Minibinder substitutions against 2-amino-4-hydroxy-6-hydroxymethyldihydropteridine pyrophosphokinase

The target is bacterial 2-amino-4-hydroxy-6-hydroxymethyldihydropteridine pyrophosphokinase.

Target sequence: MIVQSSIAFIGIGSNLGDKLYNCRFSIDKINQLPGCHVTACSALLKTEPEGVTGQDWYANCVAQVTTTQSPSQLLKGLMGIESDMGRIRKKRWEARVIDLDILLFGQEIIEYNNLIIPHLLLHKRRFVLEPLVQLAPDLVHPVLRLTISQLLSKLPIPPYGGTVVALEEER

Starting binder sequence: QELSLEELQERLNRYLNVMLRAGASDADMQDFVDLFQEANGVDFRFERYYGEDGDEYLRVYPDDDAAARR

Computed backbone of the complex, before any changes:
Amino acid sequence: MIVQSSIAFIGIGSNLGDKLYNCRFSIDKINQLPGCHVTACSALLKTEPEGVTGQDWYANCVAQVTTTQSPSQLLKGLMGIESDMGRIRKKRWEARVIDLDILLFGQEIIEYNNLIIPHLLLHKRRFVLEPLVQLAPDLVHPVLRLTISQLLSKLPIPPYGGTVVALEEER
Amino acid sequence: QELSLEELQERLNRYLNVMLRAGASDADMQDFVDLFQEANGVDFRFERYYGEDGDEYLRVYPDDDAAARR
């Protein structure tokens, strides 16, 4: 059997409940998706929302995943994990325990209404670029044609609003 | 692989309209254009316009003024 695989990078964020557990649990669930294997994870970062009253801090990391699924199949799997981990639904607003985003999928450029790869604003988000550079500093953004390291170097140098929180090592 | 000017314009135009539909600000889109131009060595600009349906759209085209500013 010949099975082609791709390397995808999944952005992971949690700002509700036990944020470290939520991130770790989601990584385990991603590793259980058909044809998917988590091959590396970044350190967990703590990020603070600027100027937003009432919003808690985020735990953020990135998982590197080898997958035989298509980008659309992977998206469906990730949405399933988000749903299973508990969506708090209220009449005026929704809150999620976990956010899972496809940041990059090989060198694919996908521009469908419900799937955009590379992820929008990836190039502007320090909380994405810092964990991503830990995994793949030389990876080229297929649209911008700059490496992850180059993109990170172009961000303003504010004090990062949180500290890097060491996550217990997982596969 | 080198892309032609027309291919770069088309790619940037598609991506910017996706960004617009997703709620990106003009500043966010301009930052993306700036990086795209730096990486590819060509100058583009974009303009918003309103369609007959009242929705916003983008048009991307070469930025001849950037060349003149040299």
């Amino acid at each position: 059997m010949i099975v082609q695989s791709s390397i995808a990078f999944i952005g992971i964020g949690s700002n509700l409940g036990d944020k470290l557990y939520n991130c770790r649990f989601s990584i385990d669930k991603i590793n259980q998706l058909p044809g998917c294997h988590v091959t590396a994870c970044s350190a967990l970062l703590k990020t603070e929302p600027e100027g937003v009253t009432g919003q808690d801090w985020y735990a953020n990391c990135v998982a590197q995943v080898t997958t035989t699924q298509s980008p659309s199949q992977l998206l469906k799997g990730l949405m399933g994990i988000e749903s299973d981990m508990g969506r708090i639904r209220k009449k005026r607003w929704e809150a999620r325990v976990i956010d899972l985003d496809i940041l990059l999928f090989g060198q694919e450029i996908i521009e469908y209404n419900n799937l955009i790869i590379p992820h929008l604003l990836l190039h502007k988000r320090r909380f994405v670029l810092e964990p991503l550079v830990q995994l793949a500093p030389d990876l080229v953004h297929p649209v911008l044609r700059l490496t992850i390291s180059q993109l990170l170097s172009k961000l303003p140098i504010p004090p990062y609003g949180g500290t890097v929180v060491a996550l217990e090592e997982e596969r | 692989q080198e892309l032609s000017l027309e291919e770069l314009q088309e790619r940037l135009n598609r991506y910017l309209n996706v960004m617009l539909r997703a709620g990106a600000s003009d500043a966010d889109m301009q930052d993306f254009v700036d990086l795209f131009q730096e990486a590819n060595g060509v100058d583009f600009r974009f303009e918003r316009y309103y369609g007959e349906d009242g929705d916003e759209y983008l048009r991307v085209y070469p930025d001849d003024d950037a060349a003149a500013r040299r």

All structures and changes in binding described here are computational predictions, not measurements.

The first design puts methionine in place of Leu35, in the binder's second helix. Set against the starting sequence, which is the initial reference, this variant is predicted to be an equivalent binder. The starting binder has no reliable placement on the target. Met35 lies against target His123 and Leu144, a plausible setting for a flexible, nonpolar side chain, but this brings no clear benefit and leucine stays.

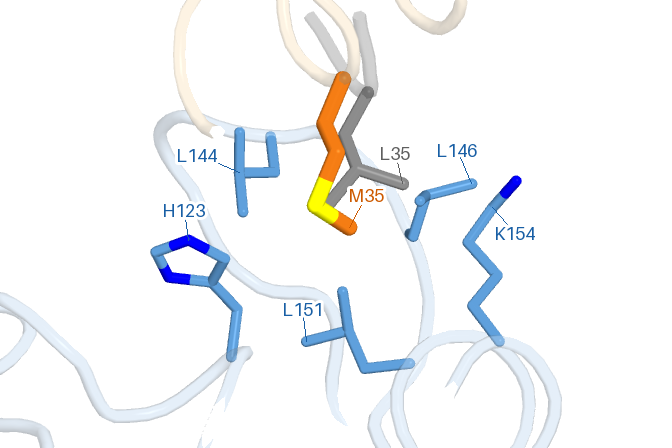
Methionine in place of Leu35 near target His123, Leu144 and Leu146, with the old side chain gray, the new one orange and target residues blue. Here and below, any dashes link polar atoms that lie close in one sampled model; the description keeps to bonds found in a majority of the models.

Lysine in place of Arg11, in the binder's first helix, leaves predicted affinity essentially unchanged. Both side chains are long and positively charged, and neither gives the binder a dependable position on the target. Arginine is retained.

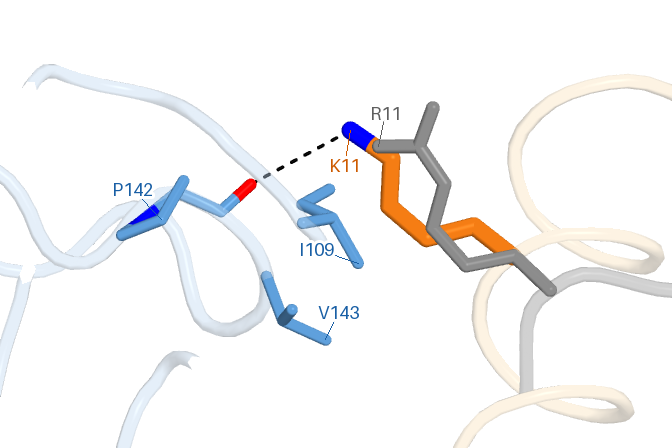
Lysine in place of Arg11, with target Ile109, Pro142 and Val143.

The predicted affinity conferred by proline in place of Gln1 roughly equals that of the reference. This residue is in the loop at the binder's amino terminus. Proline only grazes target Arg145, where the glutamine has no trustworthy placement for comparison, and the substitution is not kept.

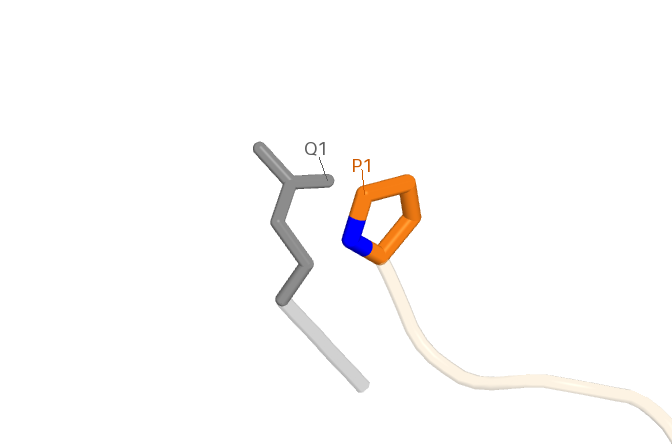
Proline in place of Gln1, with no target residue near enough to show.

The variant with serine in place of Asp31, in the second helix, is predicted to bind more strongly than the reference. The binder now settles into a defined position, with Ser31 against target Lys124. Losing a negative charge beside a lysine is not an obvious advantage, so the smaller, neutral side chain may simply let the helix seat better. This design becomes the reference.

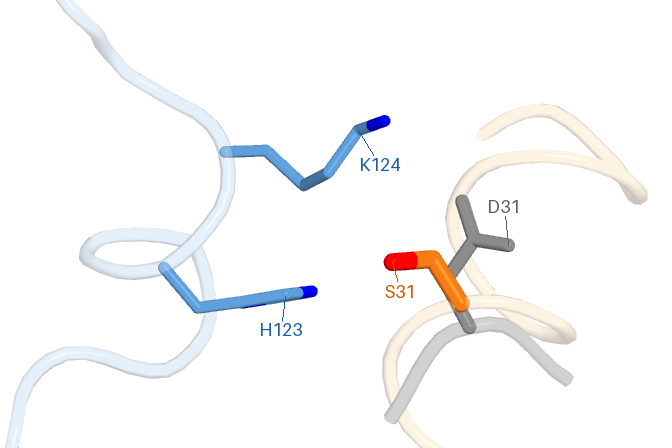
Serine in place of Asp31, with target His123 and Lys124.

Glycine in place of Leu35 sharply lowers predicted affinity. In the new reference, Leu35 rests against target His123, Leu144 and Lys154, while with glycine the binder can no longer be placed reliably. Glycine offers no side chain for packing and tends to destabilize helices, and either effect could contribute. Leucine stays.

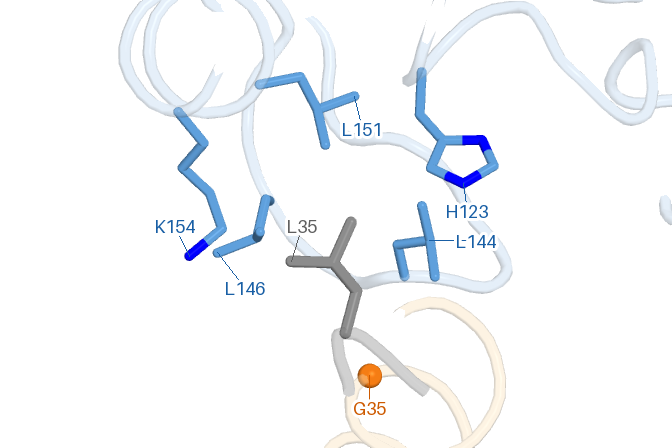
Glycine in place of Leu35, with target His123, Leu144 and Lys154.

With leucine in place of Phe32, also in the second helix, modelled affinity falls far short of the reference. The phenylalanine lies against target His123 and Leu144, and the leucine variant has no well-defined bound position. Since both residues are hydrophobic, the site probably needs the breadth or flat shape of the ring. The substitution is dropped.

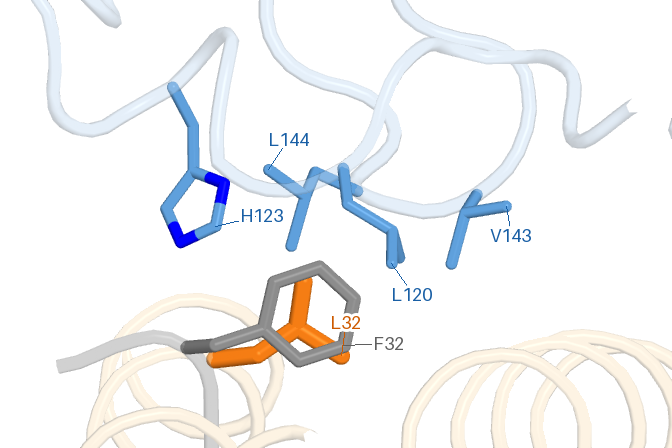
Leucine in place of Phe32, with target Leu120, His123, Val143 and Leu144.

Compared with the reference, the design with asparagine in place of Tyr15 is predicted to be a much weaker binder. From the first helix, the tyrosine hydrogen bonds to target Glu111 and packs against both that residue and Leu120. With asparagine, the binder's placement becomes uncertain. An amide can also donate a hydrogen bond, so that ability alone seems insufficient here, and tyrosine stays.

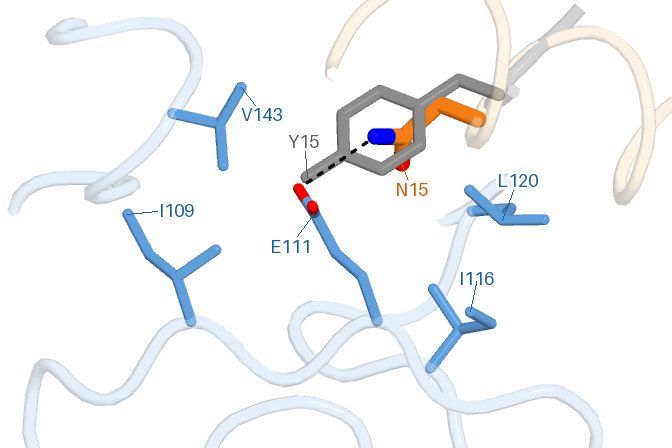
Asparagine in place of Tyr15, with target Glu111, Ile116 and Leu120.

Putting glycine in place of Tyr15 causes a large drop in predicted affinity. No side chain remains to meet target Glu111 or Leu120, and no reliable complex emerges. Added flexibility in the first helix may compound the loss. The reference is unchanged.

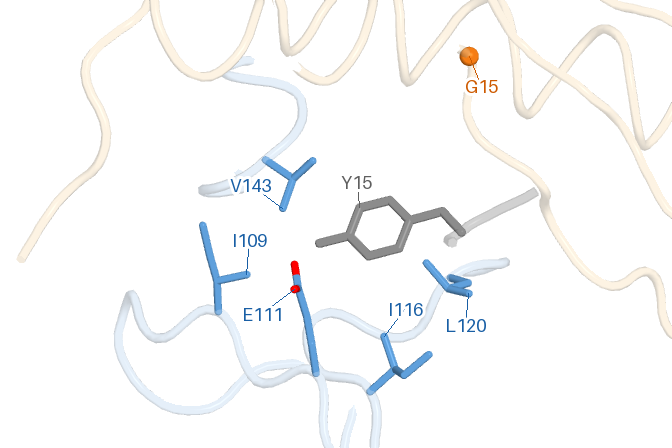
Glycine in place of Tyr15, overlaid on the reference's pose, with target Glu111, Ile116 and Leu120.

The computed affinity with asparagine in place of Asp28 trails that of the reference. Near the start of the second helix, the aspartate forms a salt bridge with target Lys124, whereas asparagine rests against target Leu121. The two side chains are almost the same size and shape, which points to the missing negative charge as the cause. Aspartate is retained.

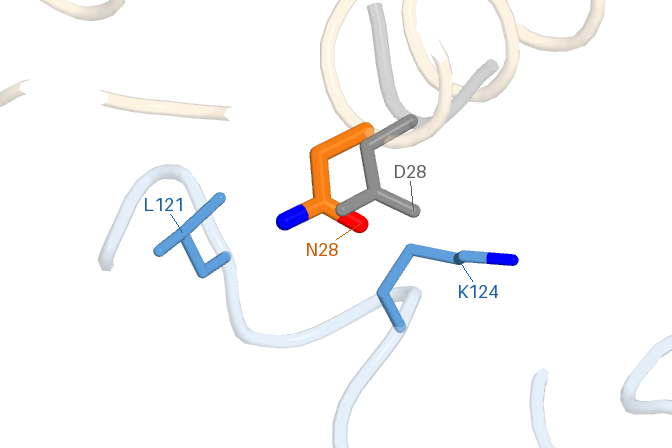
Asparagine in place of Asp28, with target Leu121 and Lys124.

The variant carrying histidine in place of Leu35 is expected to bind far more weakly than the reference. Leucine's packing against target His123, Leu144 and Lys154 gives way to an uncertain placement of the whole binder. A rigid, polar ring is probably a poor match for a spot that accommodates aliphatic side chains. Histidine is not kept.

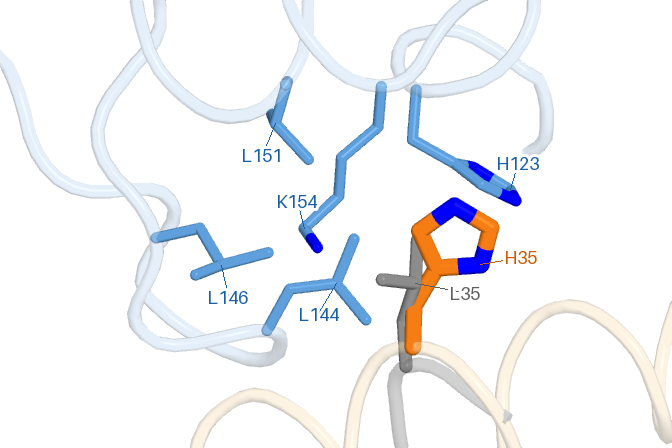
Histidine in place of Leu35, with target His123, Leu144, Leu151 and Lys154.

Glycine in place of Ala39, late in the second helix, greatly raises predicted affinity. The alanine packs against target Leu144 and Arg145, and its backbone hydrogen bonds to Arg145. Glycine only brushes these residues and Leu146, but its neighbors gain: binder Leu35 reaches target Leu146, and binder Asn40 hydrogen bonds to the backbone of target Val143 while lying against Arg145. Removing the methyl group, or freeing the backbone, may let the end of the helix fit this target loop better. This design, which also carries Ser31, becomes the reference.

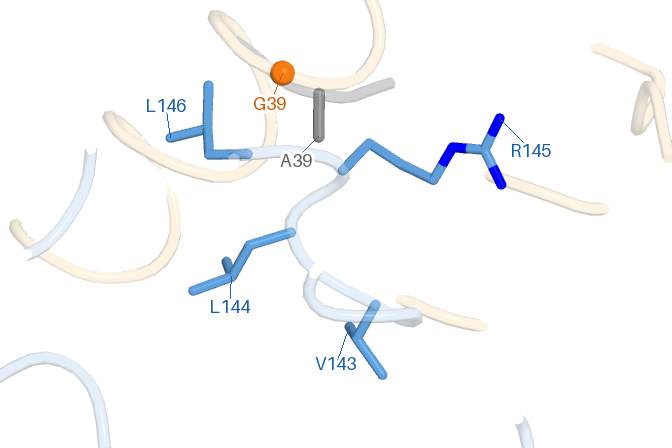
Glycine in place of Ala39, with target Val143, Leu144, Arg145 and Leu146.

The affinity predicted for aspartate in place of Ala27 about matches that of the reference. At the start of the second helix, the alanine has no lasting contact with the target, and aspartate merely skims target Lys124 without forming a salt bridge. Binder Phe36 picks up packing on target Leu144, to no clear overall effect. Alanine stays.

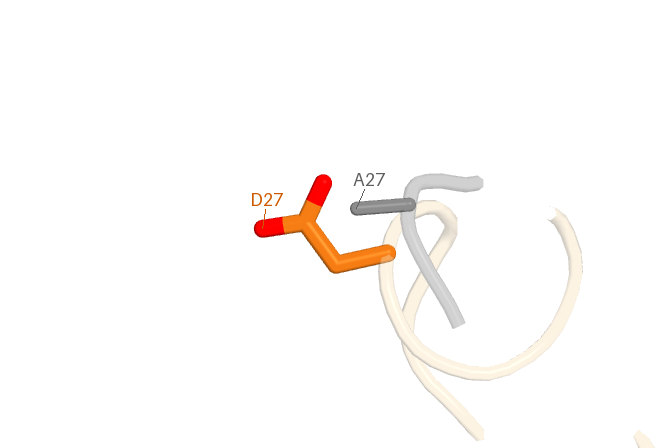
Aspartate in place of Ala27, with no target residue near enough to show.

Set against the reference, the design with isoleucine in place of Phe32 is a much weaker predicted binder. The ring now spans target His123, Val143 and Leu144; isoleucine keeps His123 and Leu144 but misses Val143. Together with the leucine result, this suggests that a smaller aliphatic group cannot cover the patch as the aromatic ring does. Phenylalanine is retained.

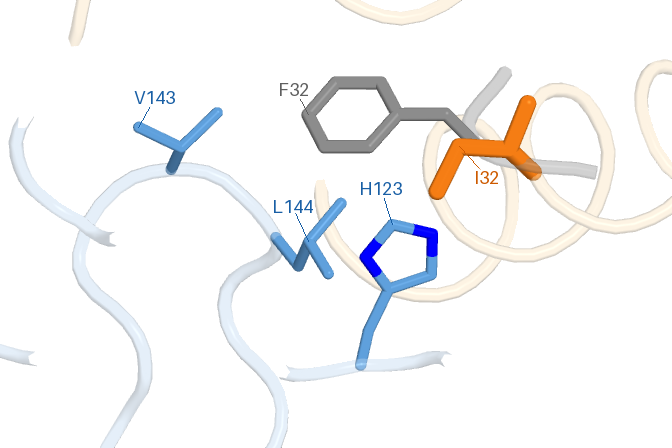
Isoleucine in place of Phe32, with target His123, Val143 and Leu144.

Alanine in place of Asn40, at the end of the second helix, lowers predicted affinity by a wide margin. The hydrogen bond to the backbone of target Val143 and the packing on Arg145 both disappear. Elsewhere, binder Arg11 hydrogen bonds to the backbone of target Pro142, binder Arg14 meets target Glu111, and binder Phe36 meets target Leu144. These gains apparently cannot replace the asparagine's hold on the loop, and the substitution is dropped.

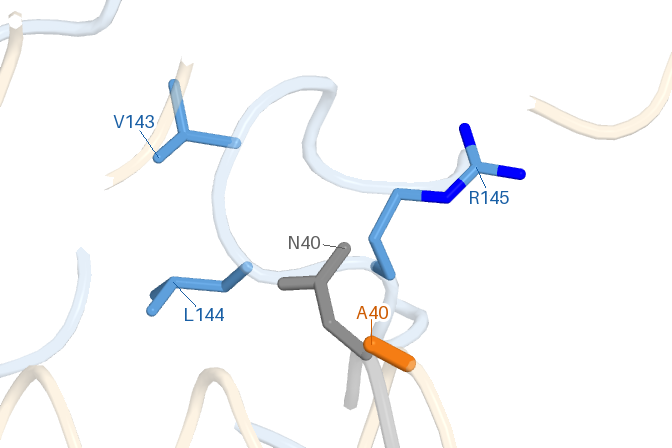
Alanine in place of Asn40, with target Val143, Leu144 and Arg145.

Modelled affinity with alanine in place of Leu35 is about level with the reference. Leucine here touches target His123, Leu144, Leu146, Leu151 and Lys154, of which alanine keeps only Leu144. Binder Ser31 gains a hydrogen bond to target His123 and binder Phe36 packs on Leu144, while binder Arg11 leaves target Ile109. The rearrangement may offset the lost packing. Across the residues tried, nonpolar, helix-friendly character seems to matter more than bulk at position 35, although they are tested in different backgrounds. Leucine stays.

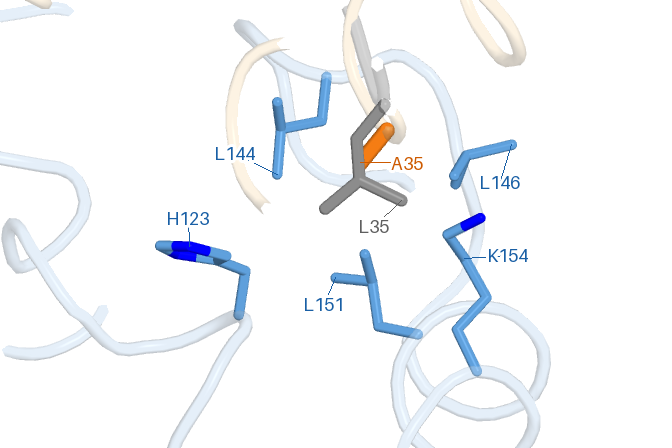
Alanine in place of Leu35, with target His123, Leu144, Leu146, Leu151 and Lys154.

The variant with threonine in place of Tyr15 is predicted to be a stronger binder than the reference. In this background, tyrosine packs on target Glu111, Leu120 and Val143 and hydrogen bonds to the backbone of Pro118. Threonine gives these up for a hydrogen bond to Glu111. Its compact shape may position a hydroxyl well while keeping some nonpolar surface, a combination that asparagine and glycine lack. Those variants predate Gly39, however, so the comparison is imperfect. This design becomes the reference.

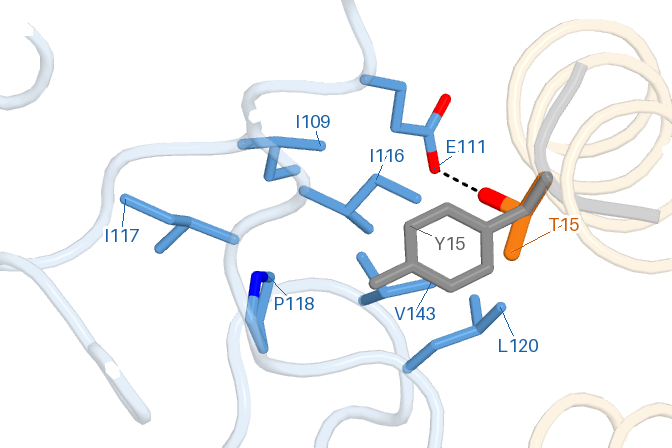
Threonine in place of Tyr15, with target Glu111, Pro118, Leu120 and Val143.

Valine in place of Leu58, in the binder's second strand, raises predicted affinity. Neither residue makes lasting contact with the target, so the interface does not explain the gain. Valine generally suits strands and could help the binder's own fold. The design is taken as the new reference.

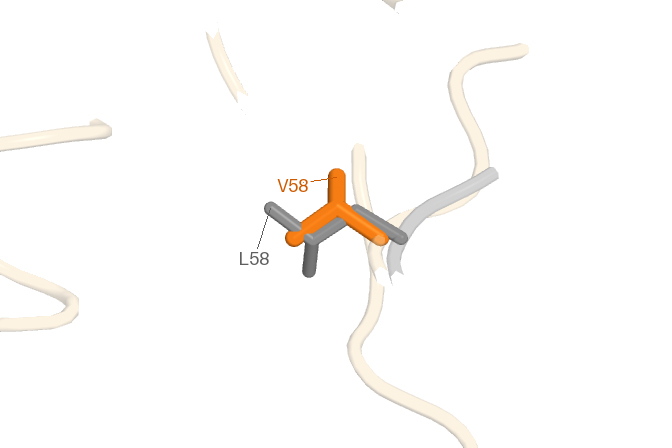
Valine in place of Leu58, with no target residue near enough to show.

The expected affinity with tyrosine in place of Asn40 falls below that of the reference. Like asparagine, tyrosine hydrogen bonds to the backbone of target Val143 and packs on Arg145, and binder Phe36 also gains contact with target Leu144. The contacts alone do not account for the decline, though the bulky ring may fit the loop less comfortably. Asparagine is retained.

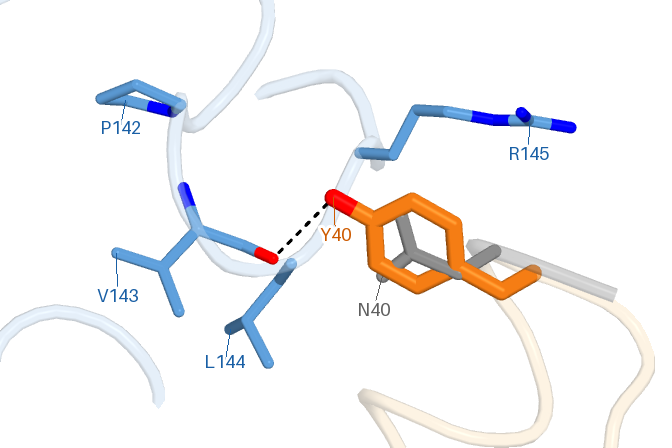
Tyrosine in place of Asn40, with target Pro142, Val143, Leu144 and Arg145.

The best design overall carries Thr15, Ser31, Gly39 and Val58. It has a confidently modelled interface and is predicted to bind far more strongly than the starting binder.

Final binder sequence: QELSLEELQERLNRTLNVMLRAGASDADMQSFVDLFQEGNGVDFRFERYYGEDGDEYVRVYPDDDAAARR

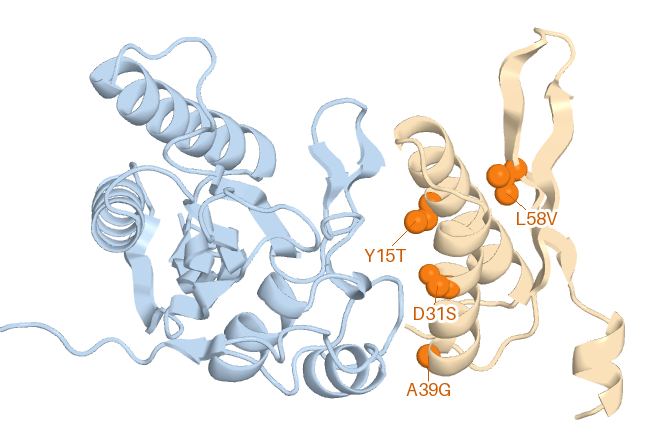
The final complex, with the target pale blue, the binder pale orange and side chains that differ from the start as orange spheres.

The predictions favor a binder whose second helix covers target His123 and the loop from Val143 to Leu146. Position 32 does best with phenylalanine, and position 35 with a nonpolar residue such as leucine, though alanine is tolerated. Small residues suit positions 31 and 39, serine and glycine respectively, while asparagine at 40 grips the backbone of target Val143. A negative charge at 28 pairs with target Lys124. Binder Phe36 also packs on target Val143, and binder Glu38 forms a salt bridge with target Lys154, but neither position is varied.

On the first helix, the favored arrangement surrounds target Glu111 with salt bridges from Arg11 and Arg14 and a hydrogen bond from Thr15, while binder Val18 and Met19 pack against target Leu120. Of these, only position 15 is varied in a reliably placed binder. Away from the interface, valine is preferred to leucine at 58. The predictions argue against leucine or isoleucine at 32, glycine or histidine at 35, asparagine or glycine at 15, neutralizing Asp28, and alanine or tyrosine at 40.